Client: The target is an AbiEi antitoxin C-terminal domain-containing protein from Actinomycetota, possibly just one domain of it: MTGWVMLMSDTMGTLYMLAEAQAGYFTAAQAVAAGVSRRALSGRARAGDLDHVRYGLYRLRRFPSHPHEDVVAACLWVGPDCAASHETALVVHGVSDAMPAAIHVTVPRPFRGAQPGVIVHRAPLESADREVRDSVSVTTLARTLVDVATVSDPSLVRQAVAEAIRDGKLARRQVRKLARDEPNLAPILVDALAVEQ

The starting design is a 77-residue minibinder: MSREERFEELKREFQARWAVLLEEWKEAKARGDEERKRRAFRAMKALMREYAPKMRAVYPENEEFKAFLILFDALMR

Where do they meet?

Consultant: The binder's three helices lie against the target's N-terminal region, covering a loop with Trp4 and Leu7 and helical stretches around Met17 and Ala33. All structures and binding changes here are computed predictions, not observations.

Client: The first round puts tyrosine in place of Trp18, which sits in binder helix 1, rests on target Leu7 and hydrogen-bonds to its backbone. Is binding tightened or loosened?

Consultant: Loosened, by the look of the prediction. Tyrosine lies against target Met6 and Leu7 without the hydrogen bond. That loss may contribute, though the contacts alone don't settle the cause.

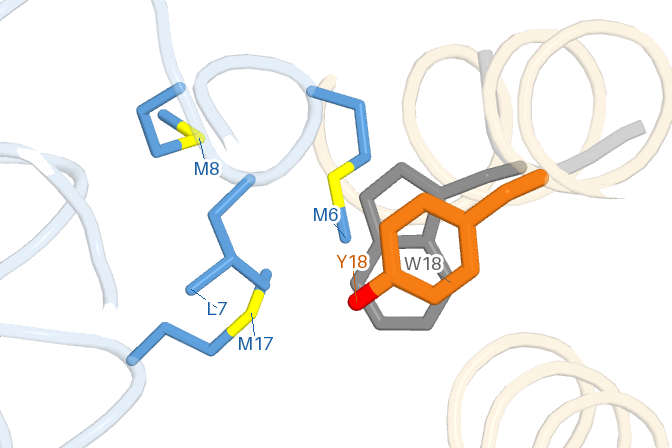
Tyrosine (orange) in place of binder Trp18 (gray), with target Met6, Leu7, Met8 and Met17 in blue. The close-ups each come from a single predicted structure, whose polar contacts are dashed; the discussion ignores those that don't recur across predictions.

Client: Binder Phe41, in helix 2, leans on target Met17. Could tyrosine in its place boost affinity?

Consultant: No, it is predicted to reduce binding. Tyrosine only grazes target Met17 and Ala21. Its added hydroxyl probably suits these nonpolar neighbors poorly, since they offer little to replace the water it sheds.

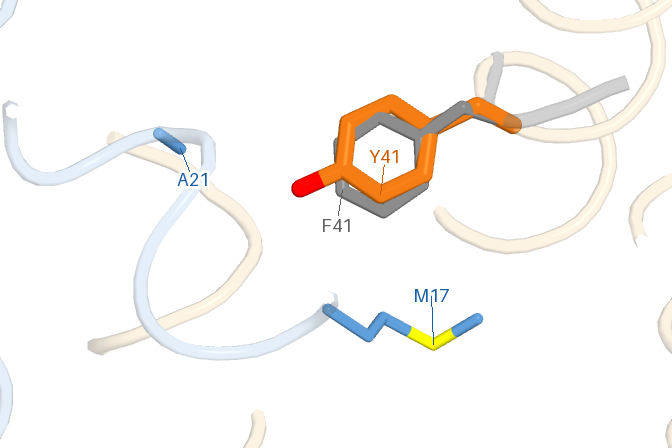
Tyrosine in place of binder Phe41, with target Met17 and Ala21.

Client: In binder helix 3, Ile70 touches target Gln30 and Ala33. Would a variant with tryptophan in its place bind less well than the working design?

Consultant: No, about as well in the model, so isoleucine stays. Tryptophan just brushes target Ala29 and Ala33, and the binder shifts. Its Trp18 trades packing on target Leu7 for Thr14 and Met17, while its Leu22 and Glu64 lose contacts. Gains and losses may cancel.

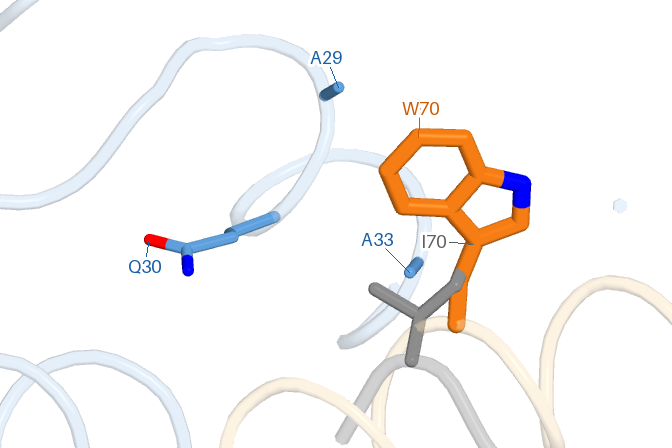
Tryptophan in place of binder Ile70, with target Ala29, Gln30 and Ala33.

Client: Next door, Leu71 nestles against target Trp4, Ala33 and Ala34. Were the binder to carry lysine in its place, how would it fare?

Consultant: Far worse, by prediction, and no reliable bound arrangement emerges. There are no new contacts to trust, but pushing a charge into this nonpolar patch is plausibly costly.

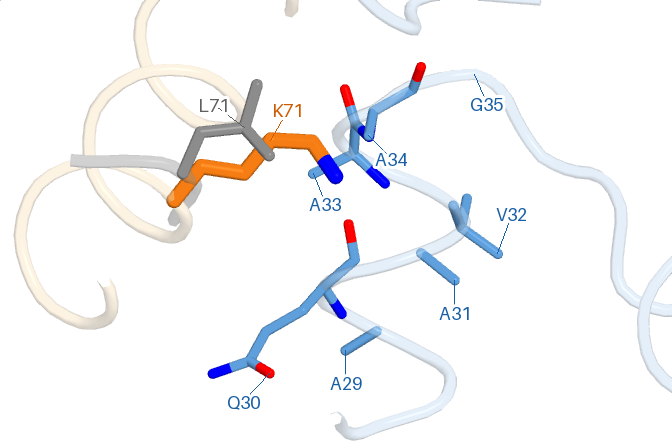
Lysine in place of binder Leu71, overlaid on the earlier design's pose, with target Ala29 through Gly35.

Client: Ala74, also in binder helix 3, sits against target Gln30. With leucine in its place, does binding tighten or loosen?

Consultant: Predicted binding loosens greatly. Leucine still reaches Gln30, but the binder moves: its Lys11 and Phe14 leave target Trp4 for Leu7 and Met8, and its Trp18 stops packing on Leu7. There may be too little room for the larger side chain.

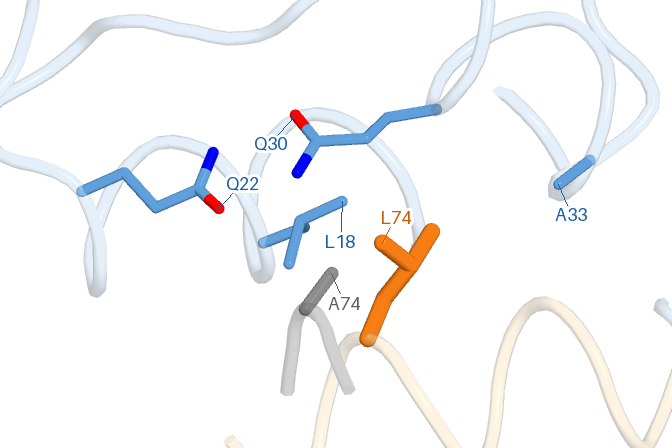
Leucine in place of binder Ala74, with target Leu18, Gln22, Gln30 and Ala33.

Client: Phe7, in binder helix 1, makes only glancing contact with target Trp4. Could tryptophan in its place boost affinity?

Consultant: Yes, it is expected to boost binding, and the mutation enters the working design. Trp7 settles against target Trp4, probably because its larger ring system spans a gap that phenylalanine scarcely bridges.

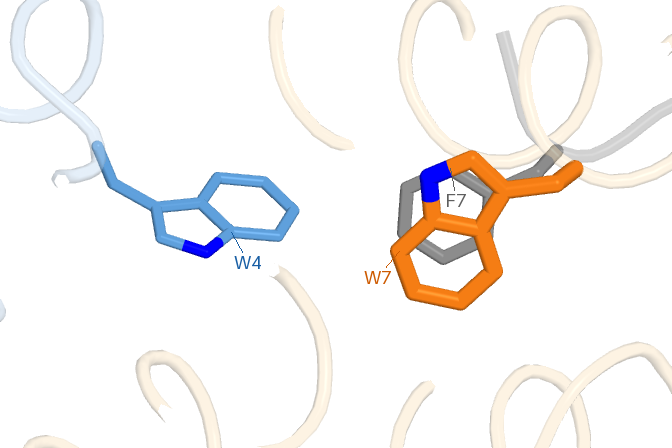
Tryptophan in place of binder Phe7, with target Trp4.

Client: Met76, in binder helix 3, has no lasting contact with the target. Would the binder hold less well with asparagine in its place?

Consultant: No, computed binding is about the same, and methionine stays. Asparagine doesn't engage the target either, which may explain why its greater polarity matters little.

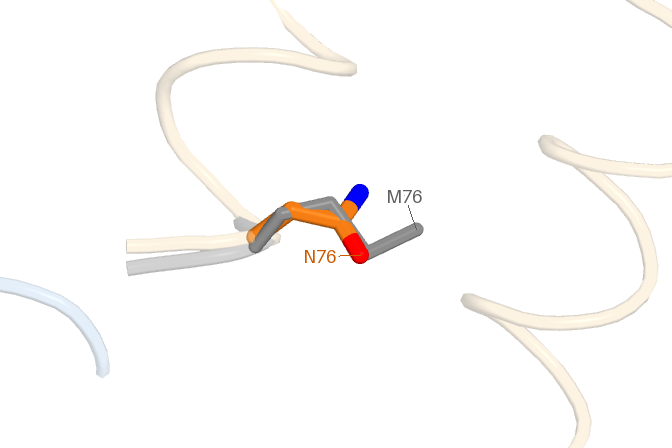
Asparagine in place of binder Met76, with no target residue near enough to draw.

Client: Binder Leu71 now rests on target Ala33 and Ala34. How would phenylalanine in its place fare against the working design?

Consultant: Likely worse, according to the model. The ring keeps target Ala34 and reaches Leu18, but gives up Ala33. Being hydrophobic seems insufficient here, and a flat ring may fit less neatly than branched leucine.

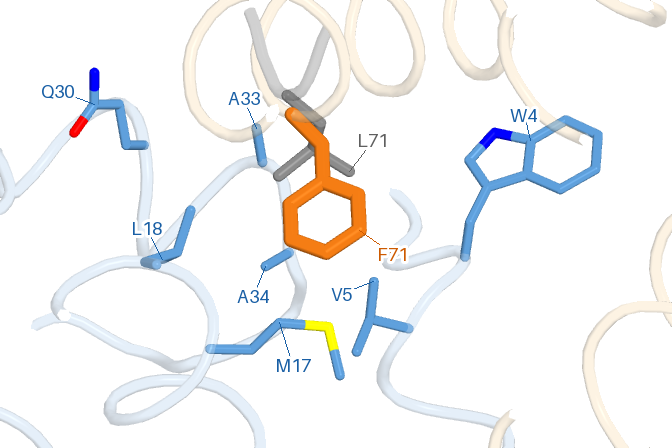
Phenylalanine in place of binder Leu71, with target residues including Leu18, Ala33 and Ala34.

Client: Leu75, in binder helix 3, presses on target Met17 and Leu18. With alanine in its place, is binding tightened or loosened?

Consultant: Greatly loosened, the prediction suggests. Alanine merely skims target Met17 and Ala21, probably leaving a hydrophobic hollow unfilled. Binder Trp18 and Phe41 pick up contacts, but Trp25 and Met44 lose target Met17, and binder Lys37 loses its salt bridge to target Glu20.

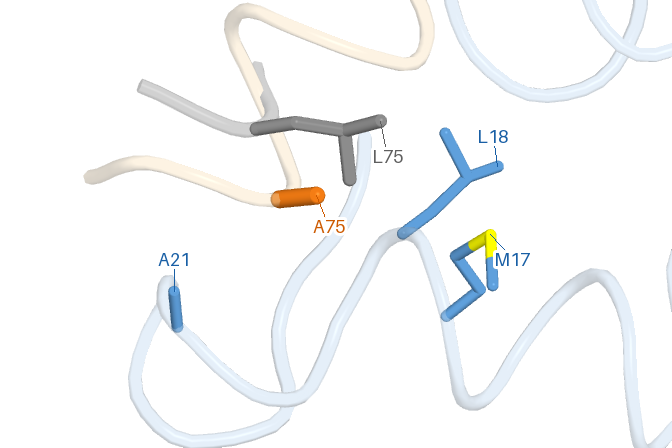
Alanine in place of binder Leu75, with target Met17, Leu18 and Ala21.

Client: In the working design, Trp18 simply lies against target Leu7. Could methionine in its place raise affinity?

Consultant: No, predicted binding stays level, and tryptophan is retained. Methionine finds no stable contact, so the ring seems dispensable in this pose. The contacts don't clearly explain why tyrosine does worse, though that round starts from a design with a hydrogen bond to lose here.

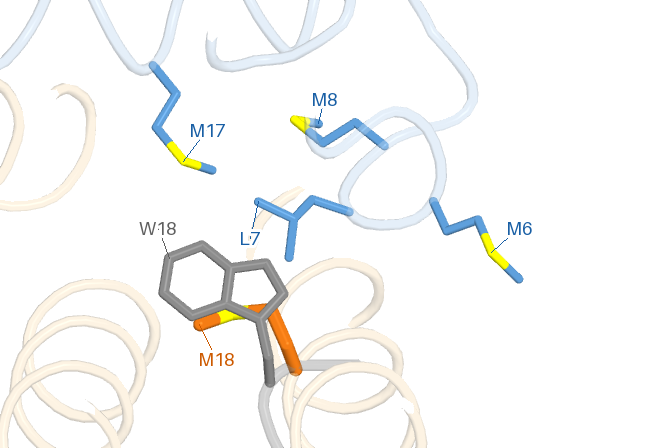
Methionine in place of binder Trp18, with target Met6, Leu7, Met8 and Met17.

Client: Back to binder Leu75, on target Met17 and Leu18. Would a variant with proline in its place bind less well?

Consultant: Yes, far less well in the model. Proline hardly reaches target Ala21, and binder Arg77 lets go of target Gln22, although contacts form elsewhere. Like alanine, proline lacks leucine's reach, and it may also distort the helix because it cannot donate a backbone hydrogen bond.

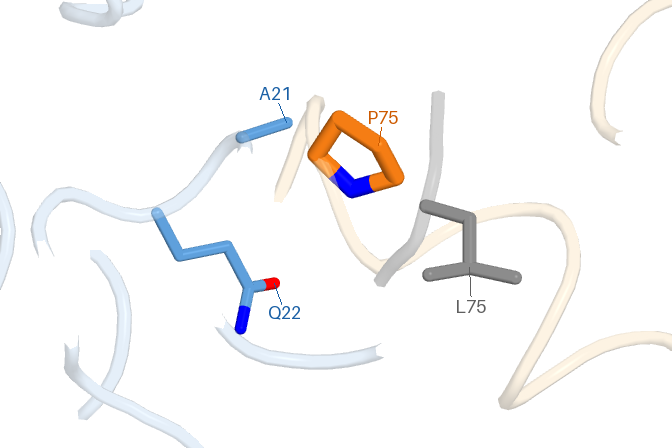
Proline in place of binder Leu75, with the old binder overlaid on the new pose beside target Ala21 and Gln22.

Client: Suppose the binder carries threonine in place of Leu71, which covers target Ala33 and Ala34. How does it fare?

Consultant: It is expected to bind worse than the working design. Threonine touches those alanines only lightly, and binder Trp7 and Met55 lose target Trp4. Taken with lysine and phenylalanine, this suggests the position needs both leucine's nonpolar character and its shape.

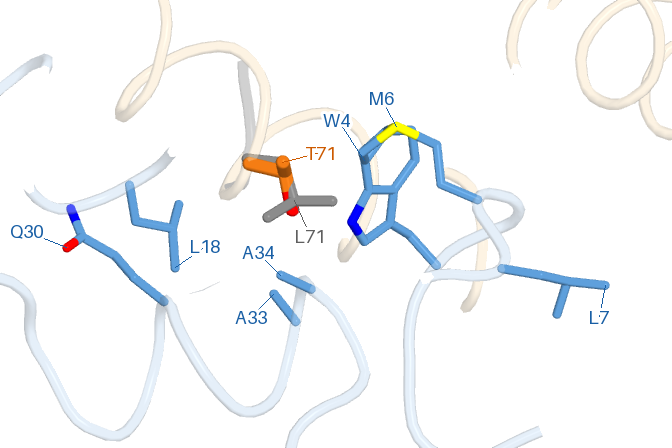
Threonine in place of binder Leu71, with target residues including Trp4, Ala33 and Ala34.

Client: Trp25, in binder helix 1, lies across target Tyr16 and Met17. Does threonine in its place tighten or loosen binding?

Consultant: It loosens the modelled binding. Threonine meets target Met8 instead, and the salt bridge from binder Lys37 to target Glu20 disappears. The broad ring probably covers this helical surface in a way a short polar side chain cannot.

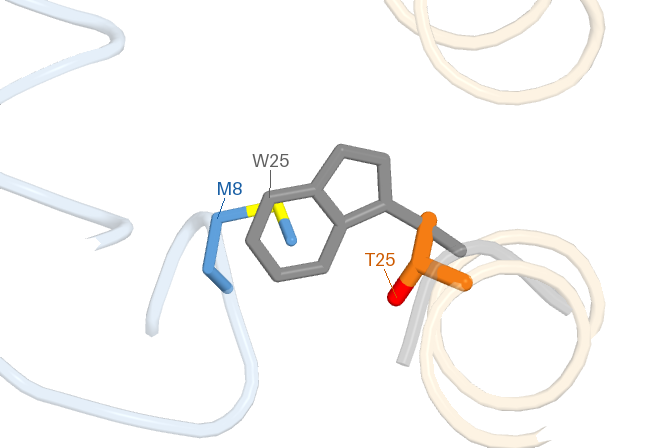
Threonine in place of binder Trp25, with the old binder overlaid on the new pose beside target Met8.

Client: Met44, in binder helix 2, touches target Met17. Could leucine in its place boost affinity?

Consultant: Yes, a boost is predicted, so Leu44 joins Trp7 in the working design. Leucine keeps the Met17 contact while the pose changes. Binder Trp7, Lys11 and Phe14 leave target Trp4; Lys11 gains target Leu7, Phe14 gains target Met8, and binder Gln15 hydrogen-bonds to Leu7's backbone. The less flexible leucine may favor this seating, though its own contact doesn't explain the gain.

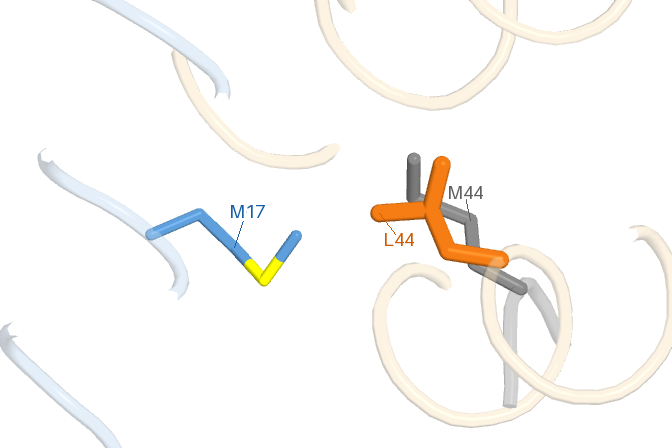
Leucine in place of binder Met44, with target Met17.

Client: Arg56, also in binder helix 2, has no regular partner on the target. Would the binder hold less well with glutamate in its place?

Consultant: No, about as well by prediction, and arginine stays. Glutamate finds no partner either, so the charge reversal probably falls outside the interface.

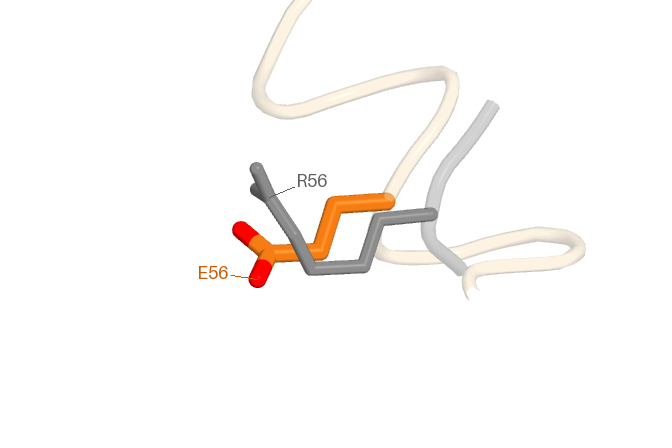
Glutamate in place of binder Arg56, with no target residue near enough to draw.

Client: Asp73, in binder helix 3, also lacks a consistent target contact. Were the binder to carry asparagine in its place, how would it compare?

Consultant: Far worse than the working design in the model, which cannot place it on the target with confidence. The contacts don't explain this. The negative charge might support the binder's own structure, but that is conjecture.

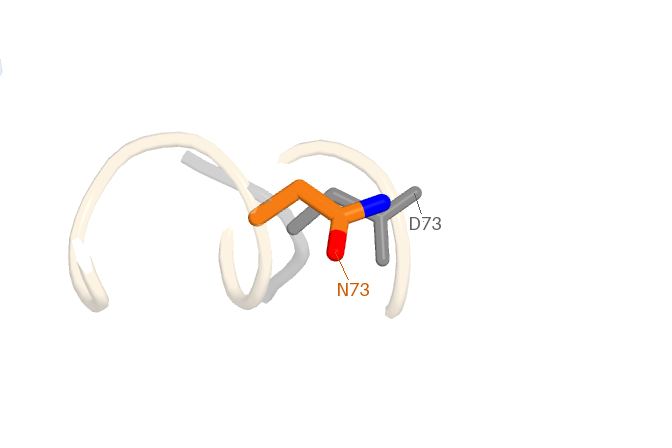
Asparagine in place of binder Asp73, with no target residue near enough to draw.

Client: Binder Ala74 now lightly brushes target Leu18, Gln22 and Gln30. With leucine in its place in this setting, is binding tightened or loosened?

Consultant: Greatly loosened again, going by the prediction. Leucine holds no consistent contact, and binder Phe41, Phe68 and Ile70 lose target Ala21, Leu7 and Gln30, respectively. The same result in both settings suggests that bulk here keeps helix 3 from seating.

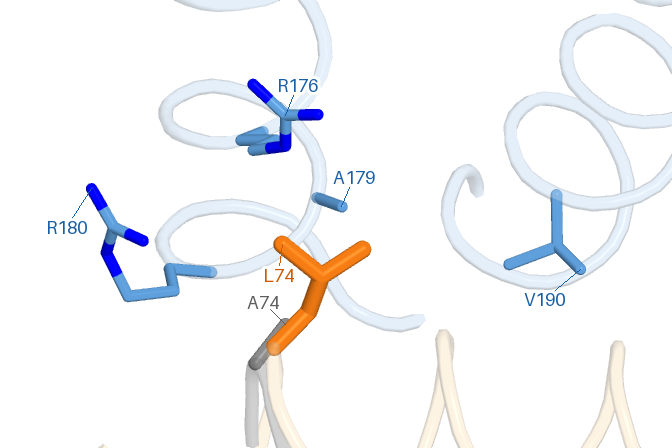
Leucine in place of binder Ala74, with the old binder overlaid on the new pose beside target Arg176, Ala179, Arg180 and Val190.

Client: Which design comes out best overall?

Consultant: The one with tryptophan in place of Phe7 and leucine in place of Met44. It is predicted to bind far better than the start, with a confidently modelled interface. Its sequence is: MSREERWEELKREFQARWAVLLEEWKEAKARGDEERKRRAFRALKALMREYAPKMRAVYPENEEFKAFLILFDALMR

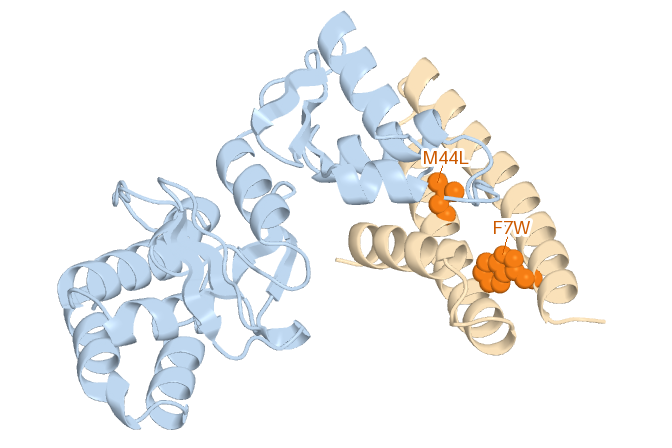
The final complex, with the target pale blue, the binder pale orange, and the changed side chains Trp7 and Leu44 as orange spheres.

Client: So what does this target want from a binder?

Consultant: The predictions favor a hydrophobic cluster around target Met17, built from binder Trp18, Leu22, Trp25, Phe41, Leu44 and Leu75. Among the side chains tried, they prefer a broad ring at 25, a ring without a hydroxyl at 41, and leucine at 44 and 75. They also favor leucine at 71, against target Met8, Ala33 and Ala34, while neighboring position 70 tolerates tryptophan.

Binder Lys11, Phe14 and Phe68 cover Leu7 in the target's loop, and binder Gln15 hydrogen-bonds to that loop's backbone. Modelled salt bridges join binder Lys26 to target Asp10, and binder Lys29 and Lys37 to target Glu20. Binder Trp7 helps when introduced, but its contact is gone in the final pose, so its continuing value is uncertain.

On the binder, the predictions argue against a charged, small polar or aromatic residue at 71, alanine or proline at 75, bulk at 74 and tyrosine at 18. They also favor keeping Asp73, so a residue without a steady contact is not always free to change.